The target is a type II toxin-antitoxin system RelE/ParE family toxin from unclassified Aureispira.

Target sequence: MAKVTVKYSTRALNDLEEIEEYYNQYPSSKQMGQIFQQVEGLKVQPLRGRPIPELKDDKNIRHVNAGNYRVIYHVIAEYLLMILRVFHVRRQLNPNDDLDFNN

Starting nanobody, numbered sequentially along its chain: QVQLVETGGGLVQAGGSLRLSCATSGFSLEYSRGGWYRQAPGKERELVASISLLDRTKYADSVKGRFTISRDNAKNTISLEMNSLKPDDTAVYYCNILDLLRGGRSNWGQGTQVTVSS

This is the structural model for those sequences.
């Protein structure tokens, strides 16, 4: 029905720029497309990701995997979510240092 | 199906200005990185300026301070404002788009000729 509005935090935009710059060296890579395809899916199904295990019982901080990356996002309201970070799956997430909920 | 049309070239005197425009169709620029390239006779095509998803820009050293790349996602256009033009800027200028969502680069078009006379 109605699509969810997706916003990106400043840190998420910087994460994406670094990832894009890396994969610019590998023109056959599908990694950037996988990330954006997952984000497009969240516009229809914002709760399809799972709550992140690094925050106990916060159902609104969620993630989806996209190839080698975790897309970490915050469901702020019924029709609004914020992409908080895009991390490599091997990176350990420290919520106190890595997440900024102030936009 | 992605279409690119470069416009704005022409003949100008050294020190003059031109504004190149690249109209795109067949996809949204929201998930794209754009670039302007040029090729002078007998030389390889070179990147002149690029603009990222964050509107971060990069420029070849030879054009820094004189050229400005910009984009308008609502109009699906990427522009190159060229000031203080020099004869060495004479080339055919092309725009090209990397579509990060679908993972493909646009085809090269005909380009637009810029000729700077002394």
């Amino acid at each position: 029905m109605a699509k969810v509005t997706v916003k990106y935090s400043t840190r998420a935009l910087n994460d994406l720029e670094e990832i894009e710059e890396y994969y610019n060296q590998y023109p056959s890579s599908k990694q950037m497309g996988q990330i954006f395809q997952q984000v497009e899916g969240l516009k229809v199904q914002p709760l399809r990701g799972r709550p992140i295990p690094e925050l106990k019982d916060d159902k609104n901080i969620r993630h989806v995997n996209a190839g080698n990356y975790r897309v970490i996002y915050h469901v702020i309201a019924e029709y609004l979510l914020m992409i908080l970070r895009v991390f490599h799956v091997r990176r350990q997430l420290n919520p106190n240092d890595d997440l900024d909920f102030n936009n | 199906q992605v279409q690119l049309v470069e416009t704005g070239g022409g003949l100008v005197q050294a020190g003059g200005s031109l504004r190149l425009s690249c109209a795109t169709s067949g996809f949204s620029l929201e998930y794209s990185r754009g670039g302007w390239y040029r090729q002078a006779p007998g030389k390889e095509r070179e990147l002149v300026a690029s603009i990222s998803l964050l509107d971060r820009t990069k420029y070849a050293d030879s054009v820094k301070g004189r050229f400005t790349i910009s984009r308008d996602n609502a109009k699906n256009t990427i522009s190159l404002e060229m000031n203080s033009l020099k004869p060495d800027d004479t080339a055919v200028y092309y725009c090209n788009i990397l579509d990060l969502l679908r993972g493909g680069r646009s085809n090269w078009g005909q380009g637009t000729q810029v000729t700077v006379s002394s």

All structures and binding outcomes here are computer predictions, not measurements.

## Variant 1: all three CDRs

The first variant changes the binder by p.Tyr31Arg + p.Arg56Thr + p.Leu98Lys + p.Leu101Val. The starting design has no reliable placement on the target, so the old residues have no assignable partners. For this variant, the predicted binding affinity declines. Its placement is also uncertain, and no single swap can be blamed.

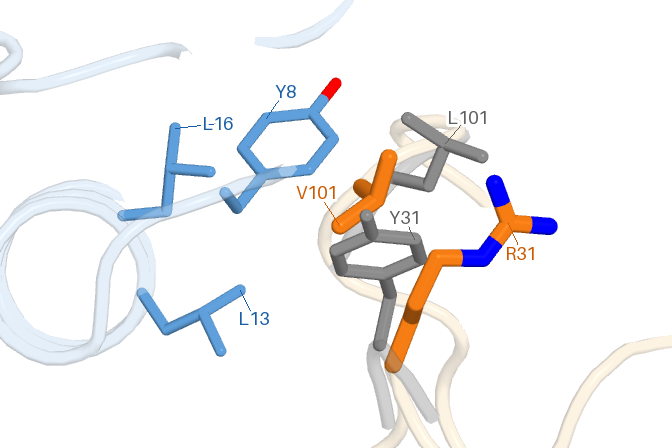
The p.Tyr31Arg and p.Leu101Val swaps near target Tyr8, Leu13 and Leu16, with the old binder overlaid on the new pose, old side chains gray, new ones orange and target residues blue. Dashes in these pictures mark polar contacts in a single prediction; only those that persist from model to model count as bonds in the text.

## Variant 2: two arginines

The swaps p.Arg56Asn + p.Arg102Pro remove positive charges from CDR2 and CDR3, neither with a known partner. What they do to modelled binding is weaken it. Lost charge or a stiffer CDR3 could matter, but there is no dependable structure to consult.

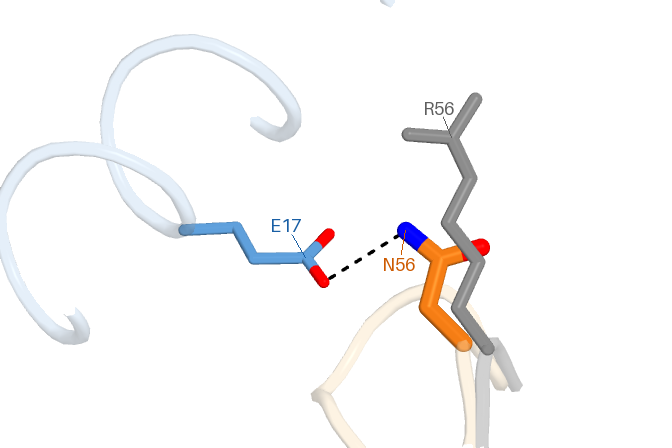
The p.Arg56Asn swap near target Glu17, with the old binder overlaid on the new pose.

## Variant 3: position 33

In CDR1, p.Arg33Asn trades a long, charged side chain, its contacts unknown, for a short, neutral one. On this prediction, the swap would make binding weaker. As the only change, it suggests that arginine's charge or reach is useful, although the binding mode remains unresolved.

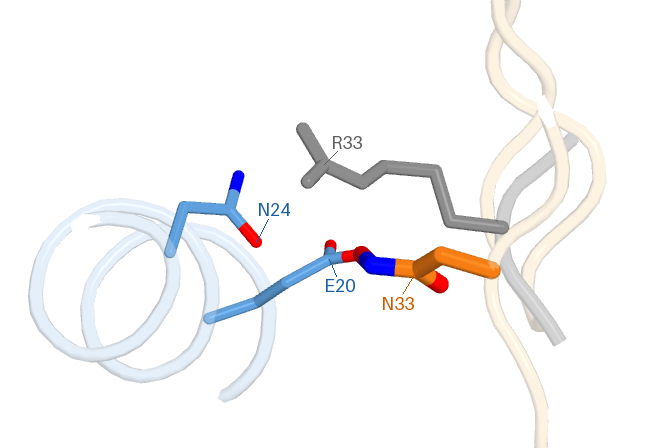
The p.Arg33Asn swap with target Glu20 and Asn24.

## Variant 4: a tyrosine and a lysine

The pair p.Tyr31Asp + p.Lys58Ser alters CDR1 and CDR2 residues with no established contacts. Where these swaps are made, the binder's computed affinity slips. They remove a ring and make the binder more negative, but neither effect can be tied to an interface.

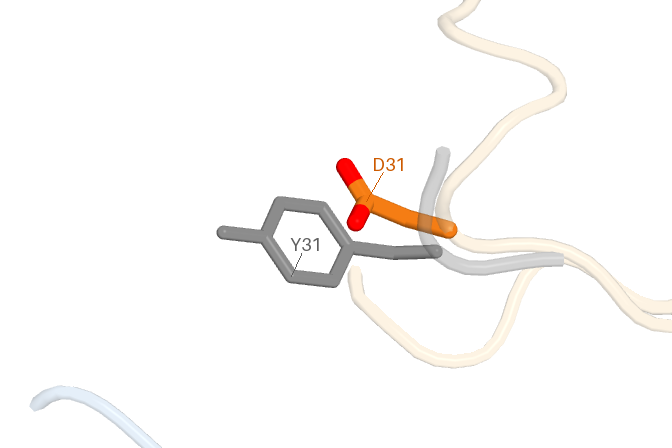
The p.Tyr31Asp swap, with the old binder overlaid on the new pose and no target residue close enough to draw.

## Variant 5: sizes and charges

Next comes p.Arg33Ser + p.Ser52Glu + p.Leu54Trp + p.Gly103Val, spanning all three CDRs, again without known contacts. For this variant, the predicted affinity declines. The result agrees with a preference for the binder's Arg33, though three other swaps and an uncertain placement obscure the cause.

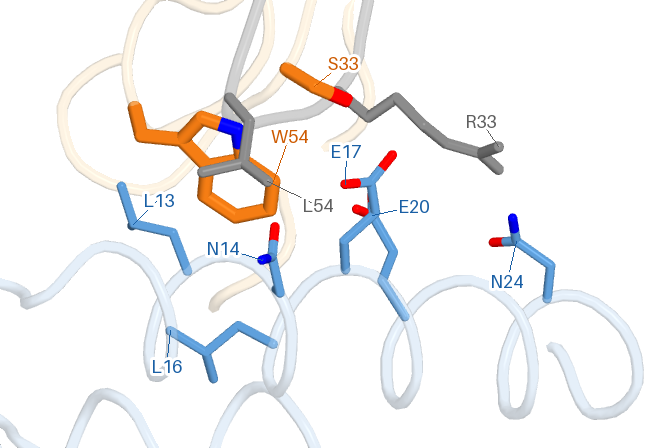
The p.Leu54Trp and p.Arg33Ser swaps with target residues including Leu13, Glu17, Glu20 and Asn24.

## Variant 6: one methyl group

The swap p.Gly104Ala adds a methyl group at a CDR3 position with no known partner. It leaves modelled binding about as it is. Alanine appears tolerated but does not settle the binder on the target, and it is not kept.

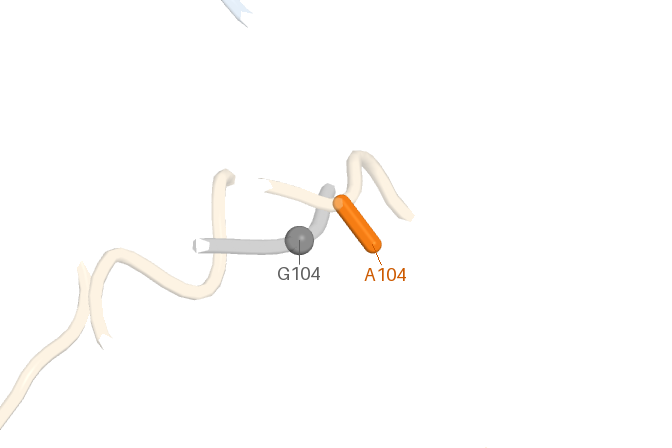
The p.Gly104Ala swap, with no target residue close enough to draw.

## Variant 7: similar side chains

In CDR1, p.Tyr31Trp + p.Arg33Lys preserves an aromatic ring and a positive charge, both still without assigned partners. On this prediction, the pair would make binding weaker. No reliable structure emerges, but keeping the chemical class is apparently not enough at one or both positions.

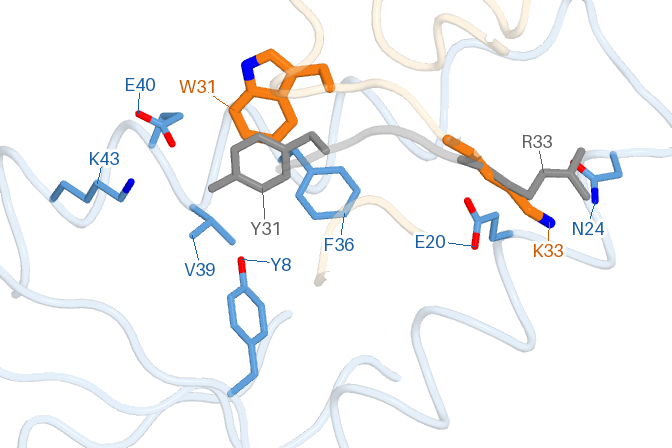
The p.Tyr31Trp and p.Arg33Lys swaps with target residues including Glu20, Phe36, Glu40 and Lys43.

## Variant 8: rearranging charges

The set p.Ser52Arg + p.Leu54Thr + p.Lys58Asn + p.Arg102Asp changes three CDR2 residues and one in CDR3, all with unknown contacts. Where these swaps are made, computed affinity is roughly preserved. The placement stays uncertain, and the starting sequence remains the best design so far.

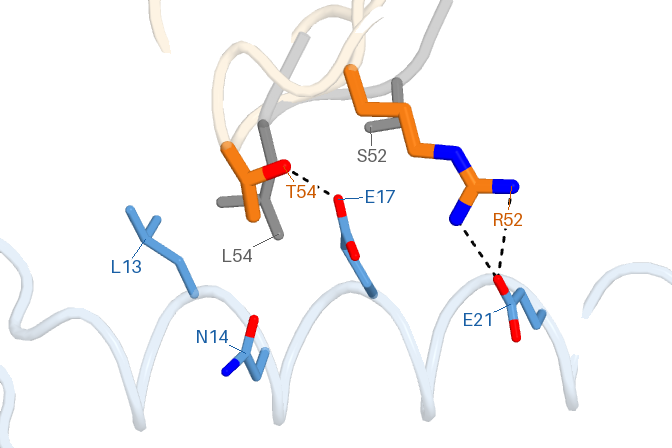
The p.Leu54Thr and p.Ser52Arg swaps with target Leu13, Asn14, Glu17 and Glu21.

## Variant 9: three leucines and a glycine

The set p.Leu53Phe + p.Leu54Asn + p.Leu98Lys + p.Gly104Ala changes two residues each in CDR2 and CDR3, none with established contacts. For this variant, the predicted affinity improves greatly, and all four swaps carry forward.

The binder now has a credible placement. Its Phe53 lies against target Leu16, Glu17, Glu20 and Phe36, and its Asn54 against target Leu13 and Glu17. Its Lys98 hydrogen-bonds to target Asn24, while its Ala104 makes no lasting contact. A ring covering this partly hydrophobic helical surface is a plausible anchor, but the credit belongs to the set: p.Leu98Lys also appeared in a losing combination, and p.Gly104Ala did little alone.

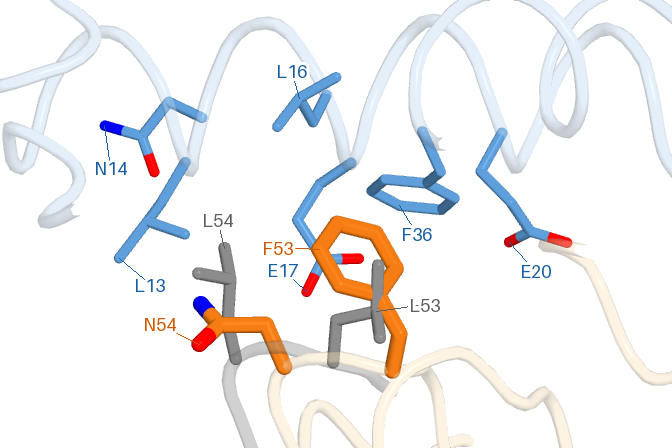
The p.Leu53Phe and p.Leu54Asn swaps with target residues including Leu13, Leu16, Glu17 and Phe36.

## Variant 10: positions 33 and 100

Now p.Arg33Gly + p.Leu100Ile is applied. The binder's Arg33 forms a salt bridge with target Glu20 and rests against target Asn24. Its Leu100 packs against target Glu20 and Phe36, with a backbone hydrogen bond to target Gly33.

What the pair does to modelled binding is weaken it sharply, and the reliable placement is lost. Glycine cannot supply the salt bridge, and isoleucine, which branches nearer the backbone, may fit less well than leucine.

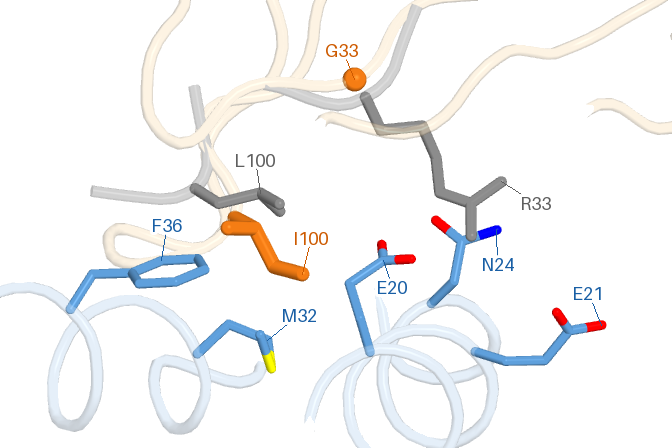
The p.Leu100Ile and p.Arg33Gly swaps overlaid on the earlier design's pose, with target residues including Glu20, Met32 and Phe36.

## Variant 11: three arginines and a ring

The swaps are p.Arg33Tyr + p.Phe53Ser + p.Arg56His + p.Arg105His. The binder's Arg33 pairs with target Glu20, and its Phe53 covers target Leu16 and Phe36. Its Arg56 forms a salt bridge with target Glu17 and a hydrogen bond to target Asn14, while its Arg105 has no regular partner.

On this prediction, the set would make binding far weaker. The model no longer places the binder with confidence, probably because two charge pairs and a hydrophobic anchor go together.

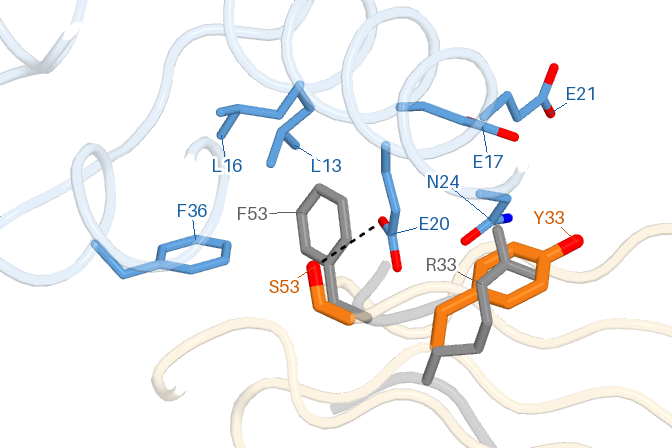
The p.Phe53Ser and p.Arg33Tyr swaps with target residues including Leu16, Glu20 and Phe36.

## Variant 12: arginines and a leucine

The set p.Arg33Asp + p.Arg56Met + p.Leu100Pro + p.Arg105Leu replaces the binder's partners for target Glu20, Glu17 and Gly33, along with one unengaged arginine. Where these swaps are made, computed affinity falls steeply, and no trustworthy placement remains. Aspartate could repel target Glu20, methionine cannot form a salt bridge, and proline has no backbone NH to donate. Any of these may contribute.

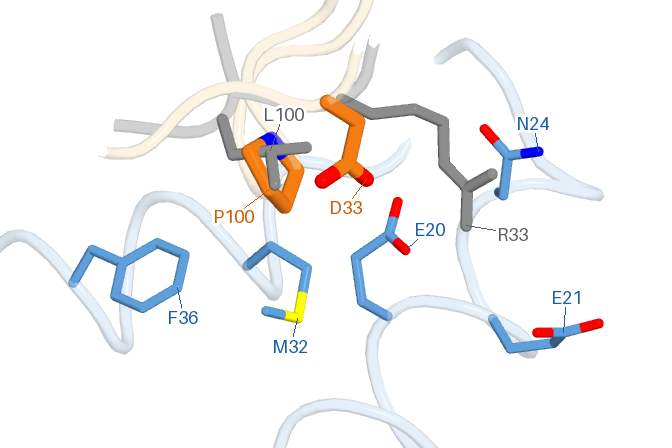
The p.Leu100Pro and p.Arg33Asp swaps overlaid on the earlier design's pose, with target residues including Glu20, Met32 and Phe36.

## Variant 13: position 101

In CDR3, p.Leu101Tyr replaces a leucine that packs against target Phe36 and Gln37 and hydrogen-bonds to the latter through its backbone. For this variant, the predicted affinity improves, making it the best design so far.

The tyrosine touches the same two residues without that hydrogen bond, and its broad ring may cover them better. Other contacts adjust too. The binder's Glu30 gains a salt bridge with target Lys43, its Phe53 shifts from target Glu17 to Tyr8, and its Arg33 packs against target Glu20 instead of Asn24. Its Ser52 loses a hydrogen bond to target Glu17.

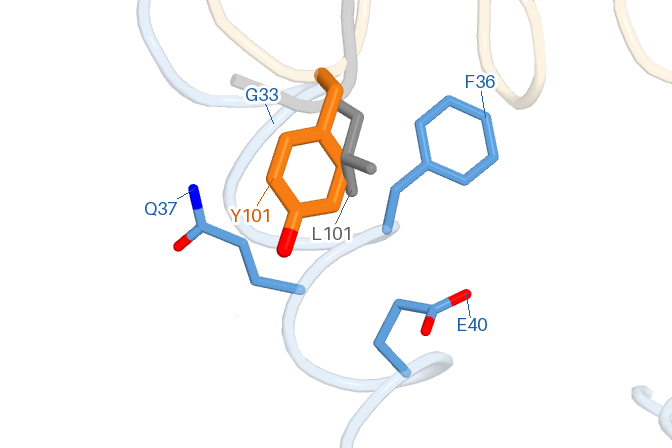
The p.Leu101Tyr swap with target Gly33, Phe36, Gln37 and Glu40.

## Variant 14: moving rings around

Next is p.Tyr31Phe + p.Arg56Lys + p.Leu100Phe + p.Tyr101Ser. The binder's Tyr31, Leu100 and Tyr101 all touch target Phe36. Its Tyr31 also hydrogen-bonds to target Glu40 and Lys43, and its Arg56 engages target Leu13, Asn14 and Glu17.

The swaps greatly weaken modelled binding, and the binder shifts. Its Phe31 packs against target Tyr8 and Phe36 but lacks a hydroxyl for hydrogen bonding. Its Lys56 loses target Asn14 and moves its salt bridge to target Glu21. Its Phe100 keeps the packing but not the backbone bond, and its Ser101 makes no lasting contact. These losses probably add up.

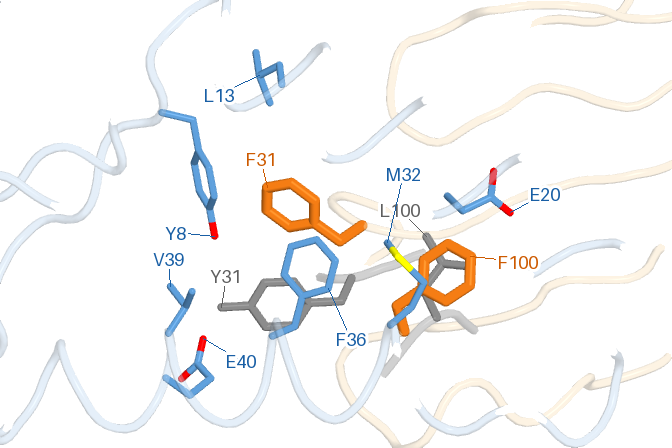
The p.Leu100Phe and p.Tyr31Phe swaps with target residues including Tyr8, Met32, Phe36 and Glu40.

## Variant 15: two serines

The pair p.Ser28Thr + p.Ser52Gly changes a CDR1 serine with no regular partner and a CDR2 serine that only grazes target Glu17. On this prediction, the pair would make binding stronger, and both swaps carry forward.

Neither new residue holds a contact, and two salt bridges disappear, from binder Glu30 to target Lys43 and from binder Lys98 to target Glu20. The contacts do not explain the gain, though glycine might ease the shape of CDR2.

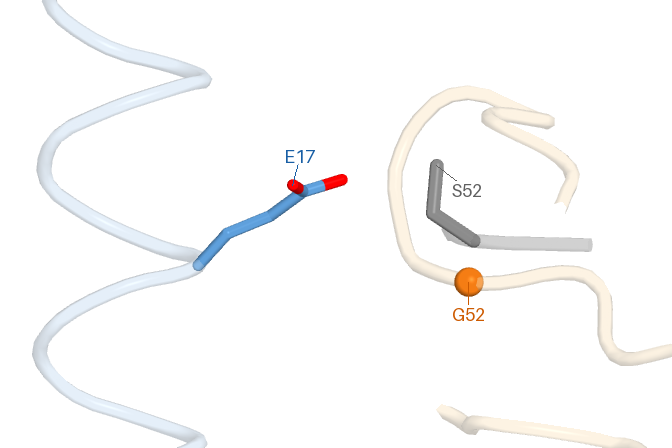
The p.Ser52Gly swap with target Glu17.

## Variant 16: neutral side chains

The swaps are p.Phe53Met + p.Arg56Leu + p.Lys98Asn + p.Arg105Leu. The binder's Phe53 covers target Tyr8, Leu13, Leu16 and Phe36, and its Arg56 engages target Leu13, Asn14 and Glu17. Its Lys98 hydrogen-bonds to target Asn24, and its Arg105 brushes target Pro27.

Where these swaps are made, computed affinity drops sharply. The binder's Met53 retains only target Tyr8 and Phe36, its Leu56 disengages, and its Asn98 just grazes target Glu20. Its Leu105 packs against target Pro27, but its Ala104 loses hold there. Salt bridges gained by binder Glu30 and Lys58, with target Lys43 and Glu17 respectively, apparently cannot compensate.

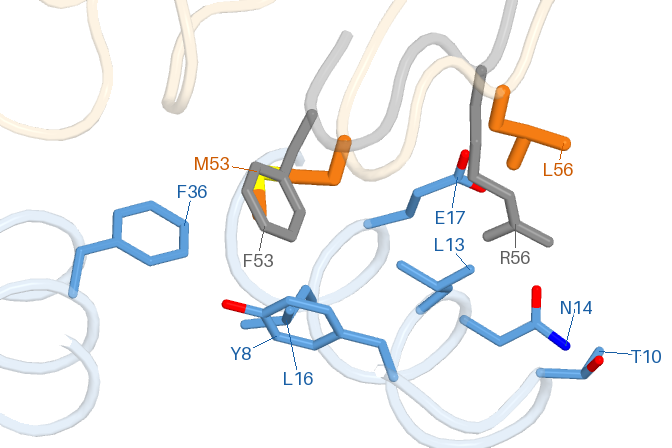
The p.Phe53Met and p.Arg56Leu swaps with target residues including Tyr8, Leu13, Glu17 and Phe36.

## Variant 17: rings and longer chains

The set is p.Arg33Phe + p.Asn54Tyr + p.Gly103Gln + p.Ala104Leu. The binder's Arg33 pairs with target Glu20, its Asn54 touches target Leu13, and its Gly103 skims target Pro27 and Ser29. Its Ala104 rests on target Pro27 with a backbone-to-backbone hydrogen bond.

For this variant, the predicted affinity declines greatly. The binder's Tyr54 adds packing against target Tyr8, its Gln103 meets target Ser29 and Lys30, and its Lys58 pairs with target Glu17. However, its Phe33 and Leu104 both disengage, and losing that salt bridge and backbone bond likely outweighs the additions.

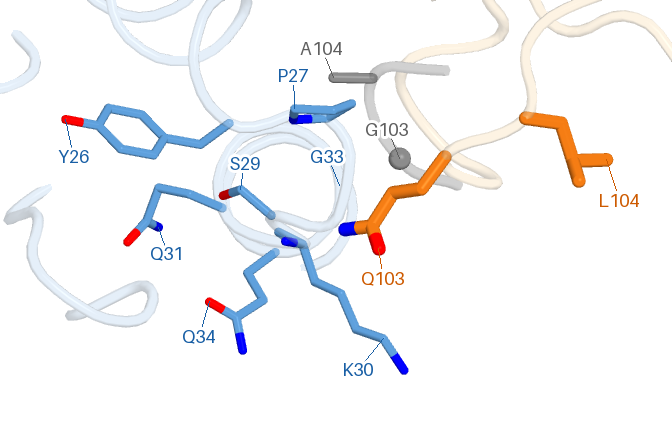
The p.Gly103Gln and p.Ala104Leu swaps with target residues including Pro27, Ser29 and Lys30.

## Variant 18: one hydroxyl group

The swap p.Tyr101Phe removes the hydroxyl from the ring lying against target Phe36 and Gln37. What it does to modelled binding is leave it about as is, so tyrosine stays. Phenylalanine keeps both contacts, suggesting that the ring is what this position needs.

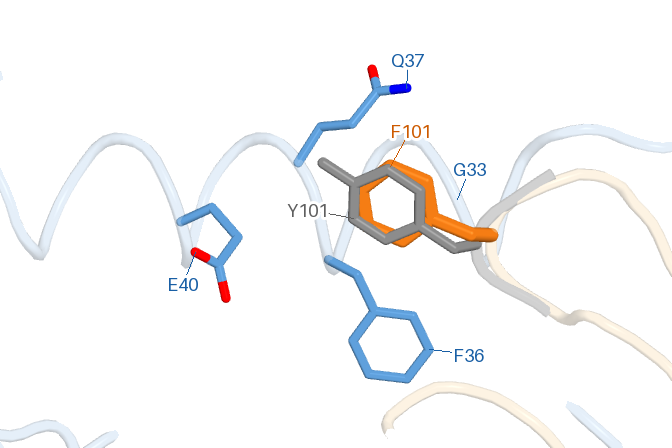
The p.Tyr101Phe swap with target Gly33, Phe36, Gln37 and Glu40.

## Variant 19: CDR2 and CDR3

The swaps are p.Phe53Ile + p.Arg56Lys + p.Leu100Tyr + p.Arg102Lys. The binder's Phe53 and Arg56 both touch target Leu13, alongside their other partners. Its Leu100 packs against target Glu20, Met32 and Phe36 and bonds to the backbone of target Gly33, while its Arg102 grazes target Lys30.

On this prediction, the set would make binding weaker. The binder's Ile53 loses target Leu13 and Leu16, its Lys56 keeps target Asn14 and Glu17 but loses Leu13, and its Lys102 disengages. Its Tyr100 trades the backbone bond for a hydrogen bond to target Glu20, and its Ala104 leaves target Pro27. Reduced packing and lost backbone bonds probably outweigh new links from binder Glu30 and Tyr31 to target Lys43.

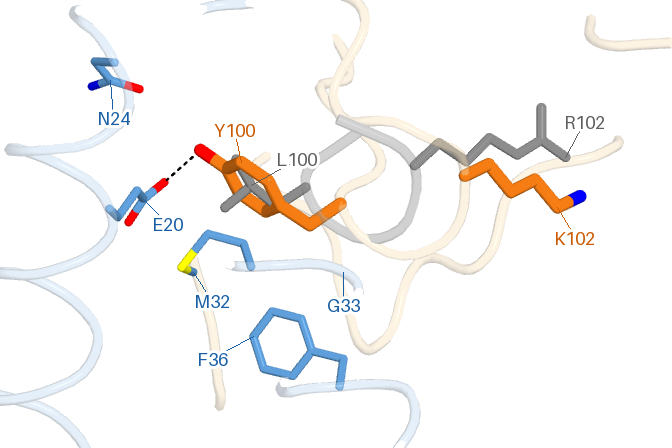
The p.Leu100Tyr and p.Arg102Lys swaps with target residues including Glu20, Met32, Gly33 and Phe36.

## What this target wants

The best design overall is variant 15, carrying p.Ser28Thr + p.Ser52Gly + p.Leu53Phe + p.Leu54Asn + p.Leu98Lys + p.Leu101Tyr + p.Gly104Ala. Its interface is confidently modelled, and it is predicted to bind far better than the start.

Final sequence: QVQLVETGGGLVQAGGSLRLSCATSGFTLEYSRGGWYRQAPGKERELVASIGFNDRTKYADSVKGRFTISRDNAKNTISLEMNSLKPDDTAVYYCNIKDLYRGARSNWGQGTQVTVSS

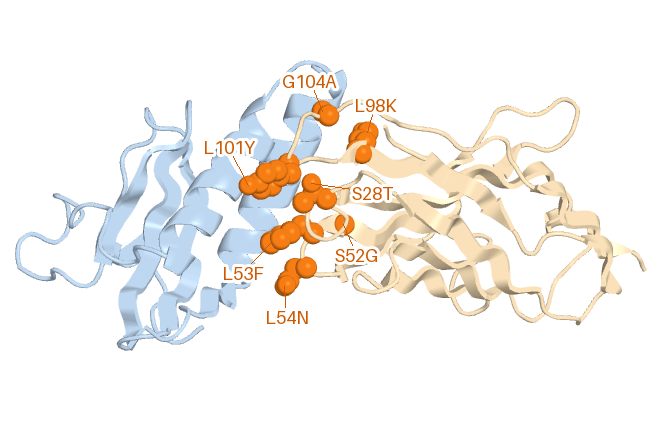
The whole final complex, with the target pale blue, the binder pale orange and side chains that differ from the start as orange spheres.

The predictions favor surrounding target Phe36 with the binder's Tyr31, Phe53, Leu100 and an aromatic residue at 101. Phenylalanine at binder position 53 covers target Leu13 and Leu16, which methionine and isoleucine miss. Tyrosine at 31 adds a hydrogen bond to target Glu40, whereas either tyrosine or phenylalanine serves at 101.

Beside this patch, they favor binder arginines at 33 and 56 to meet target Glu20 and Glu17, with binder Lys98 reaching target Asn24 and Asn54 resting on target Leu13. Leucine at binder position 100 and alanine at 104 accompany backbone bonds to target Gly33 and Pro27.

The predictions argue against removing those two arginines, replacing the rings at 53 or 101 with non-aromatic side chains, or enlarging 100 and 104 at the expense of backbone bonds. Most of these warnings come from combined swaps, so they are less certain for any one position than the preference for a ring at 101.